Student: The target is an alpha/beta hydrolase fold protein from Gallibacterium anatis.

Target sequence: MAQAVEFVRKNAKMLQVDPNNYSVWGASAGARMAAYIGSYGTQAFGTTQNSKPNSVIMLYTGHNDYNRQGEPATFVAIGEQDGIASPNVMKRRLEKLNEMGVPTEFHLYKNLGHGFALGTGTTAEGWEKQAVKFWQQQR

Starting minibinder sequence: RKFYLAATAVKDEDGKLLIFAVVVDPDFDSEEEARRFLNDLATRVGRAGGLSPDEAKESVAKLSASLEDAVASQ

Predicted structure:
């Protein structure tokens, strides 16, 4: 993921994207990777230059690590009945980020377990639209 | 573990935004299912960000292909 971010940033004019306003999203183990890039930047993963996303979207993860020096705006989506990733761990992580002045959103979905993906037909349906709004607010 | 990547852009006043999605999930039954999820998600994100349905599909295809080519070259 970090090398892909570096490629896009180096080629932003050709790709017609803003290299300084991007978001990294992940689900389960992918959410841990997204969060690590958010916490420590791409250079911690071997890129030649460092960059951090301006927001991170984390689906159903138990990733509790965070950087006390600063974190990107963070959006969490997780099911109330998740038996693999603890909603309380994520709630507590976001509270620490809030104490640092970092914008967060915590979306806890009733009657839903791990791995809801797009959430179609579930209480999580539409979570990605809320995540895009969150990201756009961080510009 | 295998990582699957998809990317898209959203519209704003300064240009398009870039989104990366990474899925590492042993619960997917196949690579095809993982890629379908990522493509569907990235397309939905582009549409939520102001792209038409056709623009969103084209954005995901273009940006994801460029990223896969770049990663493979590394």
């Amino acid at each position: 993921m970090a090398q892909a971010v570096e490629f896009v940033r180096k080629n932003a004019k050709m790709l017609q994207v803003d290299p300084n306003n991007y978001s990294v999203w992940g689900a389960s183990a992918g959410a841990r990777m997204a969060a690590y890039i958010g916490s420590y930047g791409t250079q911690a993963f071997g890129t030649t230059q460092n960059s951090k996303p301006n927001s991170v979207i984390m689906l159903y993860t138990g990733h509790n690590d965070y950087n006390r020096q600063g974190e990107p705006a963070t959006f969490v989506a997780i099911g109330e009945q998740d038996g693999i990733a603890s909603p309380n761990v994520m709630k507590r992580r976001l509270e620490k980020l809030n104490e640092m002045g970092v914008p967060t959103e915590f979306h806890l979905y009733k009657n839903l377990g791990h791995g809801f993906a797009l959430g179609t037909g579930t209480t999580a349906e539409g979570w990605e639209k809320q995540a895009v709004k969150f990201w756009q607010q961080q510009r | 573990r295998k990582f699957y990547l998809a990317a898209t852009a959203v519209k704003d006043e300064d240009g398009k935004l870039l989104i990366f999605a990474v899925v590492v999930d042993p619960d997917f039954d196949s690579e095809e299912e993982a890629r379908r999820f990522l493509n569907d998600l990235a397309t939905r994100v582009g549409r939520a960000g102001g792209l038409s349905p056709d623009e969103a599909k084209e954005s995901v295809a273009k940006l994801s292909a460029s990223l896969e080519d770049a990663v493979a070259s590394q």

All structures and binding effects here are computed predictions, not measurements.

Binder V45, in the first helix, rests against target W25 and V132. Is V to F at position 45 a gain-of-affinity substitution?

Tutor: No, it reduces predicted affinity. The ring reaches target W25, W127 and E128 but leaves V132, and binder L41 loses target E128. Phenylalanine is probably too bulky here, so valine stays.

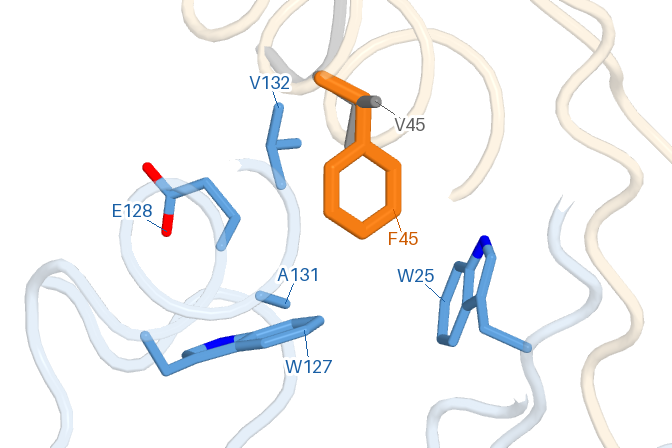
V to F at position 45, with the old side chain gray, the new one orange, and target W25, W127, E128 and V132 blue. Each close-up shows one of several predicted models, with close polar atoms joined by dashes; the text counts only contacts that most of the models share.

Student: Binder V23, in the second strand, only grazes target A27. How would binding shift with V to F at position 23?

Tutor: It is predicted to strengthen. F23 lies against target W25, suggesting that the larger ring reaches aromatic surface that valine cannot. This mutant becomes the best design so far.

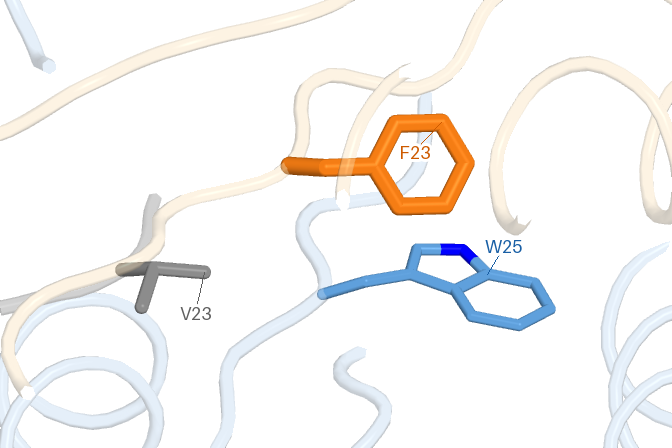
V to F at position 23 beside target W25, with the old binder laid onto the new pose.

Student: Binder loop residue L17 now just brushes target D18. With L to K at position 17, would the complex be more or less stable?

Tutor: More stable, in the prediction. Lysine forms a salt bridge with target D18, and a positive charge likely suits that acidic neighbour better than a hydrocarbon does. The mutation is carried forward.

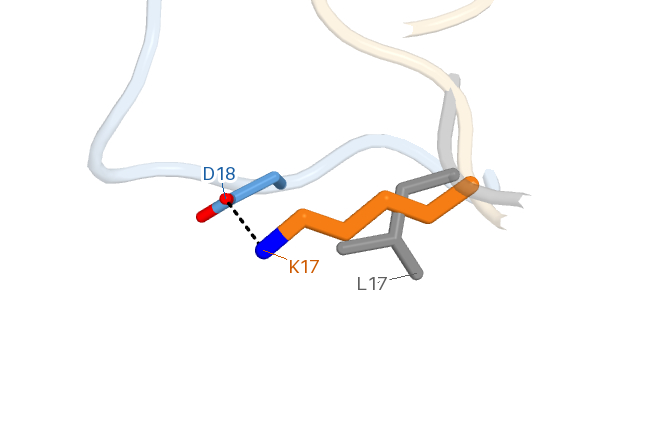
L to K at position 17 beside target D18.

Student: Binder D25, in the second strand, has little contact with target A27. Is complex formation favoured or disfavoured by D to M at position 25?

Tutor: Neither; predicted binding is about the same. Methionine settles against target A27, and binder V24 gains a backbone hydrogen bond to that residue. The added contacts bring no clear benefit, so the mutation is not kept.

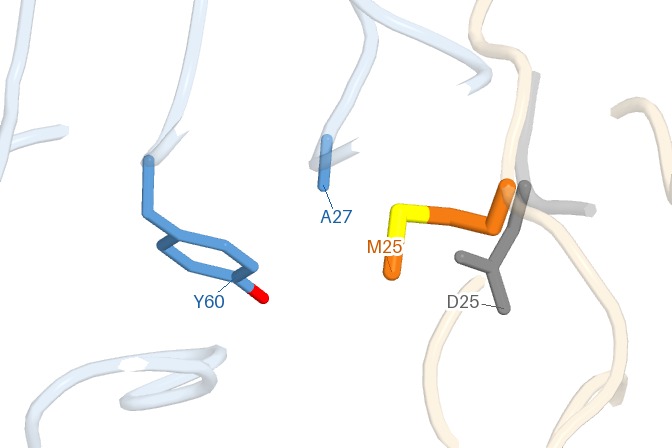
D to M at position 25 near target A27 and Y60.

Student: Binder F20, in the second strand, contacts target V8, R9, V17, P19 and Y22, with backbone bonds to N21 and S23. Binder F28, in a loop, has no lasting contact, while F37, in the first helix, meets target A117 and L118. What do F to Q at position 20, F to L at position 28 and F to H at position 37 do to affinity?

Tutor: They lower predicted affinity sharply and are dropped. Q20 sits by target W25 and W135, without its former partners or backbone bonds, and H37 hardly reaches the target. Removing the ring at position 20 from a largely nonpolar patch is a plausible cause, though no mutation is isolated.

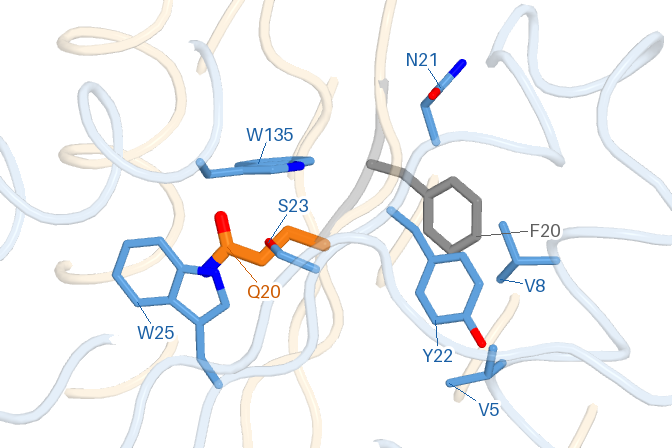
F to Q at position 20, with target V8, Y22, W25 and W135.

Student: In the binder's second strand, L18 touches target V17 and pairs with the D18 backbone, while I19 touches target N21 and W135. Binder F37 meets target A117 and L118. Do L to Y at position 18, I to Y at position 19 and F to L at position 37 give a gain in affinity?

Tutor: No, computed affinity falls, so none is kept. Both tyrosines preserve the old contacts, and Y19 adds a hydrogen bond to target N21. However, binder K17 loses its salt bridge and L37 only skims target L118, which may outweigh that bond.

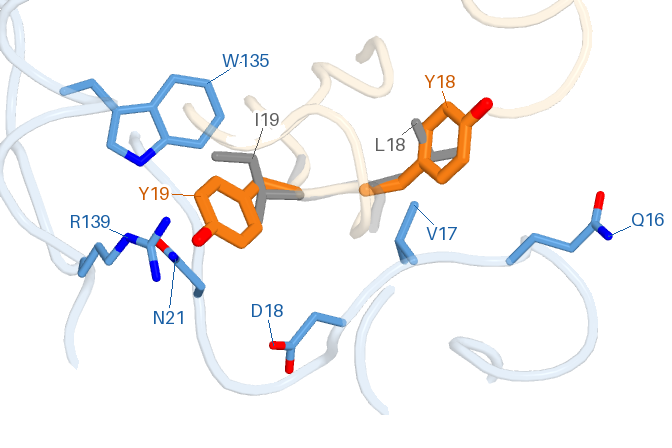
L to Y at position 18 and I to Y at position 19, with target V17, D18, N21 and W135.

Student: Binder V22, in the second strand, touches target M1 and V5 and makes backbone bonds with S23 and W25. Binder F23 meets target W25, and A70, in the second helix, meets target F7. How would binding shift with V to S at position 22, F to V at position 23 and A to Y at position 70?

Tutor: It is predicted to weaken greatly, so all three are dropped. S22 hydrogen bonds to the target W25 backbone but lacks valine's packing and strand pairing, and V23 loses target W25. Y70 adds target Q3. The strand losses probably dominate, though their shares are unclear.

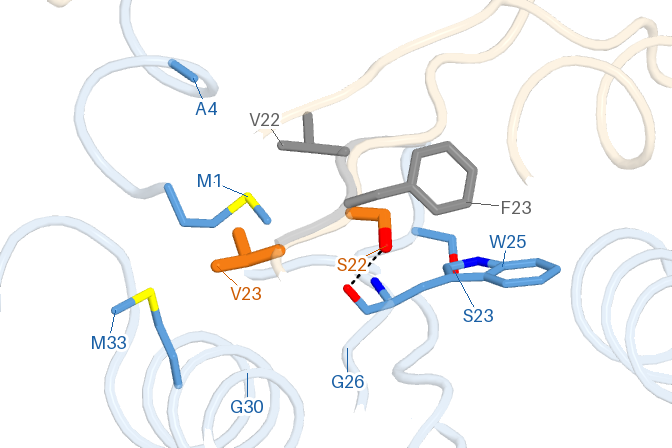
V to S at position 22 and F to V at position 23, with target M1, S23 and W25.

Student: Binder K62, in the second helix, leans on target L15. With K to R at position 62, would the complex be more or less stable?

Tutor: About equally stable, as modelled. Arginine keeps that contact and hydrogen bonds to the target L15 backbone, perhaps merely replacing a bond to water. The best design so far is unchanged.

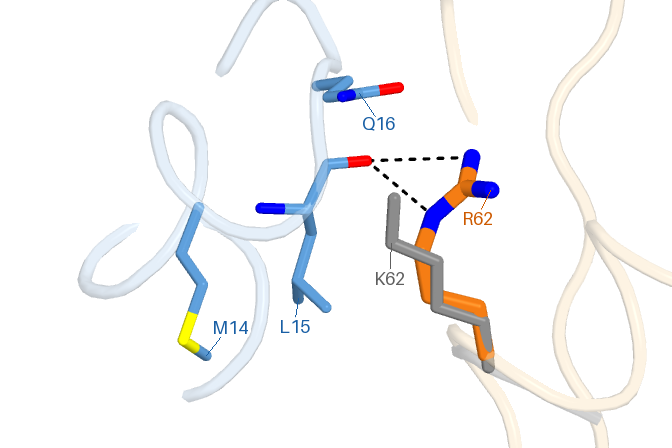
K to R at position 62 near target M14, L15 and Q16.

Student: Binder D69, also in the second helix, has no consistent target contact. Is complex formation favoured or disfavoured by D to E at position 69?

Tutor: Neither, according to the prediction. The longer side chain reaches target F7, but an acidic residue probably gains little against that ring. Aspartate stays.

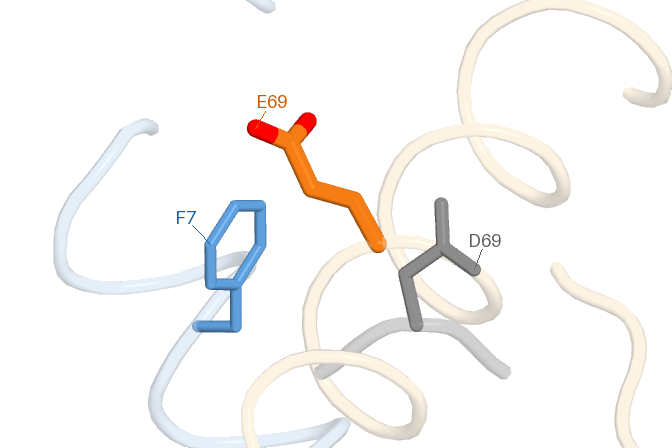
D to E at position 69 beside target F7.

Student: Binder A21, in the second strand, nestles against target W25 and W135, while G49, in the first helix, grazes target V132 and Q136. What do A to H at position 21 and G to N at position 49 do to affinity?

Tutor: They lower computed affinity substantially, and neither is kept. H21 still meets both tryptophans and N49 hydrogen bonds to target Q136, but binder F20 loses its backbone bond to target N21. Histidine may crowd the strand, although asparagine could also contribute.

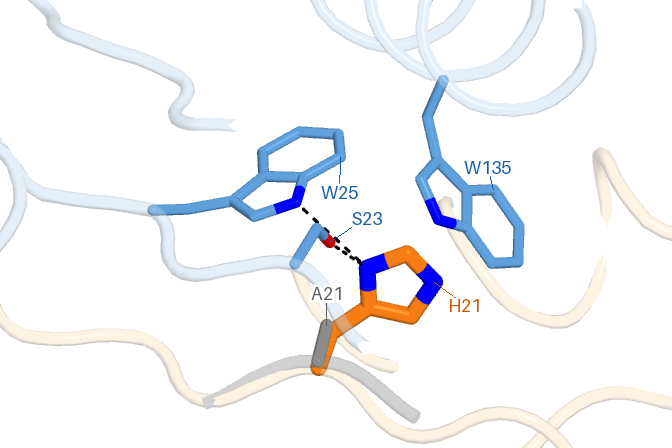
A to H at position 21, with target S23, W25 and W135.

Student: Binder V22 contacts target M1 and V5 and pairs with the S23 and W25 backbones. Is V to P at position 22 a gain-of-affinity substitution?

Tutor: No, it reduces predicted affinity. Proline touches target M1 and V24, but the backbone bonds disappear. It has no amide hydrogen to donate and fits strands poorly, which likely explains the loss. Valine stays.

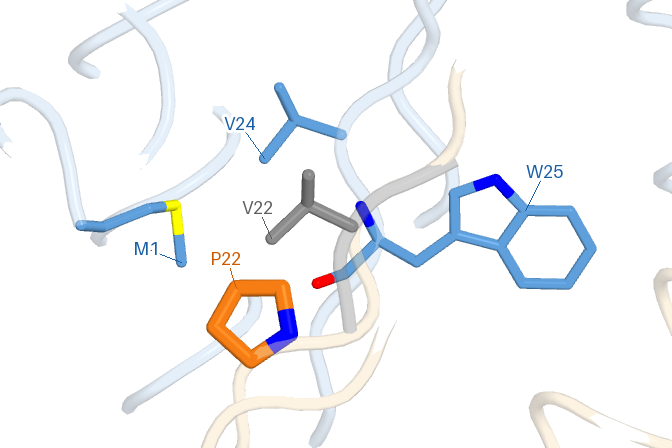
V to P at position 22 near target M1, V24 and W25, with the old binder laid onto the new pose.

Student: Binder D25 scarcely meets target A27, and L67, in the second helix, touches target A4. How would binding shift with D to M at position 25 and L to V at position 67?

Tutor: It is expected to strengthen, and both mutations join the best design so far. M25 contacts target A27, V67 keeps target A4, and binder R1 and F3 gain contacts around target A29 and G30. Since methionine alone is neutral, valine or the combination may be responsible; valine's own contacts do not explain it.

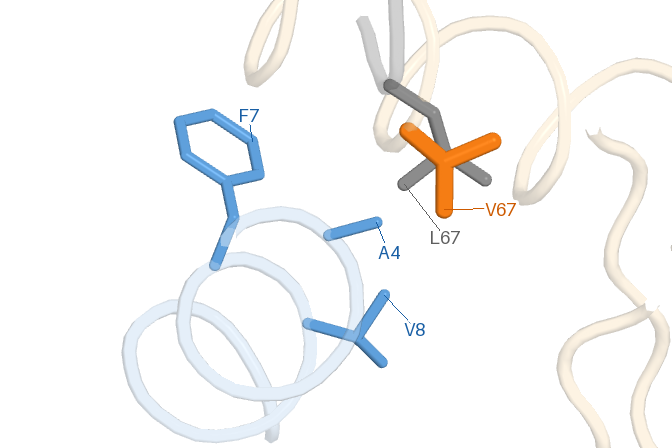
L to V at position 67, with target A4, F7 and V8.

Student: Binder K62 still rests on target L15. Would K to R at position 62 make this complex more or less stable?

Tutor: About equally stable again, by prediction. The hydrogen bond to the target L15 backbone reappears, and binder S66 also reaches that leucine, but these additions seem to matter little. This mutant is set aside.

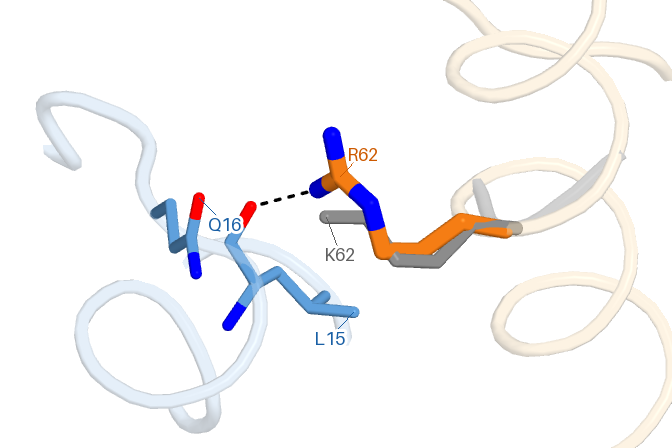
K to R at position 62 beside target L15 and Q16.

Student: Binder A21 touches target W25 and W135, F23 touches target W25, and A48, in the first helix, touches target K129 and V132. Is complex formation favoured or disfavoured by A to L at position 21, F to V at position 23 and A to T at position 48?

Tutor: Disfavoured in the prediction, so none is kept. L21 loses target W135 and V23 has no lasting contact, while T48 keeps alanine's partners. Undoing the helpful phenylalanine probably contributes, and leucine may fit poorly too.

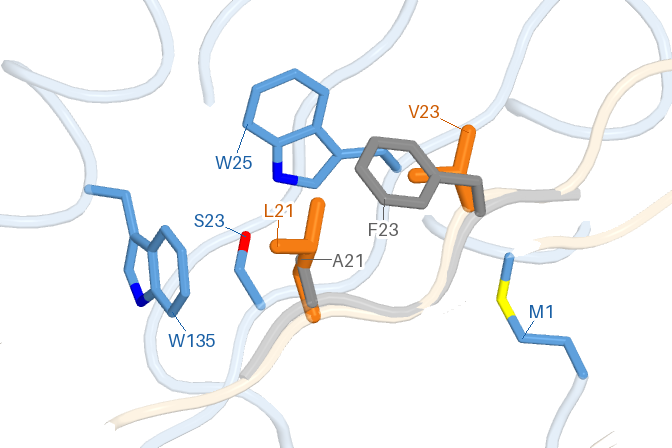
A to L at position 21 and F to V at position 23, with target S23, W25 and W135.

Student: Binder V10, in the first strand, meets target W135, A21 meets target W25 and W135, and the terminal Q74 meets target Q3. What do V to A at position 10, A to T at position 21 and Q to K at position 74 do to affinity?

Tutor: They lower predicted affinity greatly and are dropped. A10 still touches target W135, K74 loses target Q3, and T21 hydrogen bonds to target S23 and W25. A branched, polar group in this tight spot may cost more than those bonds repay, but the other mutations could share the blame.

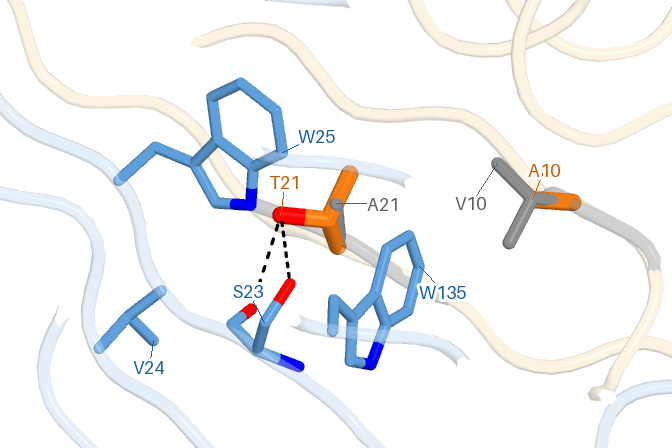
A to T at position 21 and V to A at position 10, with target S23, W25 and W135.

Student: Binder F37 contacts target A117 and L118; in the binder's second helix, K62 contacts target L15 and S66 contacts target F7. Do F to I at position 37, K to R at position 62 and S to A at position 66 give a gain in affinity?

Tutor: Yes, predicted affinity improves, and all three are carried forward. I37 keeps target L118, R62 bonds to the target L15 backbone, and A66 touches target F7 and L15. Alanine plausibly suits that nonpolar patch better than serine. Arginine alone is neutral, however, and the other two mutations are not isolated.

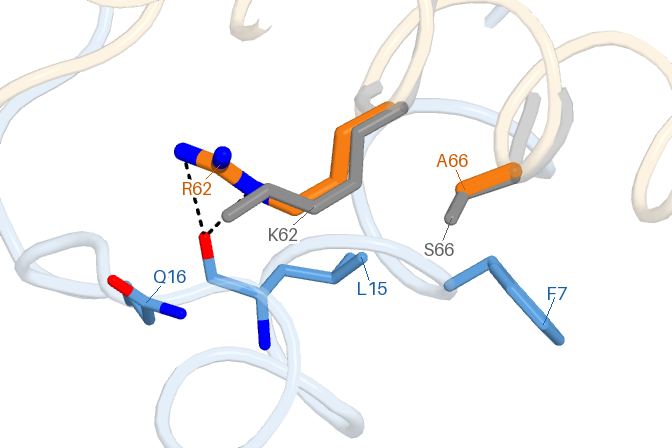
K to R at position 62 and S to A at position 66, with target F7, L15 and Q16.

Student: Binder loop residue D27 brushes target S28, and A48 sits against target K129 and V132. How would binding shift with D to L at position 27 and A to G at position 48?

Tutor: It is predicted to weaken, so neither is kept. L27 finds no regular partner, G48 only grazes target V132, and binder I37 loses target L118. Glycine removes a packing methyl group and may loosen the helix, though leucine could also play a part.

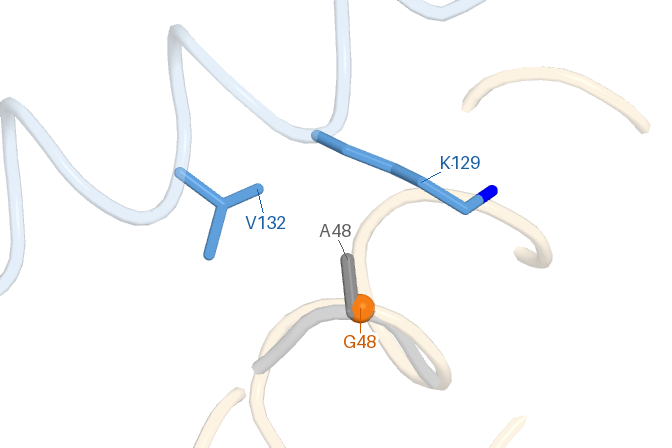
A to G at position 48 beside target K129 and V132.

Student: Which design is best overall?

Tutor: The one carrying K17, F23, M25, I37, R62, A66 and V67. It is predicted to bind far better than the start, with a confidently modelled interface.

Its sequence is: RKFYLAATAVKDEDGKKLIFAVFVMPDFDSEEEARRILNDLATRVGRAGGLSPDEAKESVARLSAAVEDAVASQ

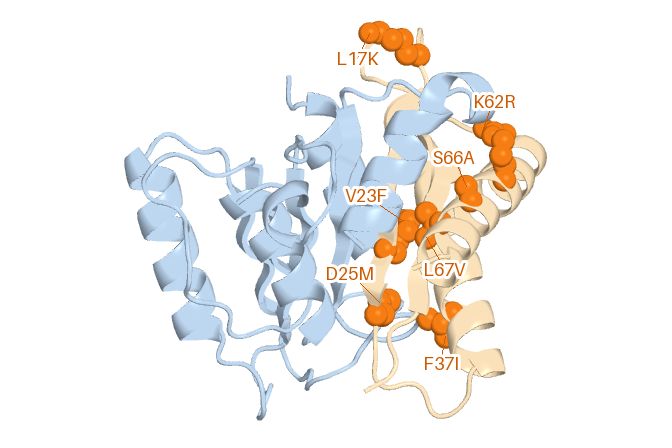
The final complex, with the target pale blue, the binder pale orange, and side chains that differ from the start as orange spheres.

Student: What does this target want from a binder?

Tutor: The predictions favour a binder strand, spanning positions 18 to 24, that pairs with the target backbone at D18, S23, W25 and A27. Its side chains are nonpolar: an aromatic ring at 20 for the patch around target V8 and Y22, a small alanine at 21 against target W25 and W135, valine at 22, and another ring at 23 for target W25. Just before the strand, a positive residue at 17 complements target D18.

The binder's helices add mostly compact nonpolar side chains: positions 37 and 41 against target L118, 45 and 48 against target V132, and 63, 66, 67 and 70 along target A4, F7 and L15.

The predictions argue against proline at 22 and a bulky ring at 45. Less certainly, because these mutations come in groups, they disfavour polar residues at 20 or 22, anything larger than alanine at 21, and glycine at 48. Extra hydrogen bonds alone are no promise of better predicted binding, especially when packing or strand pairing is lost.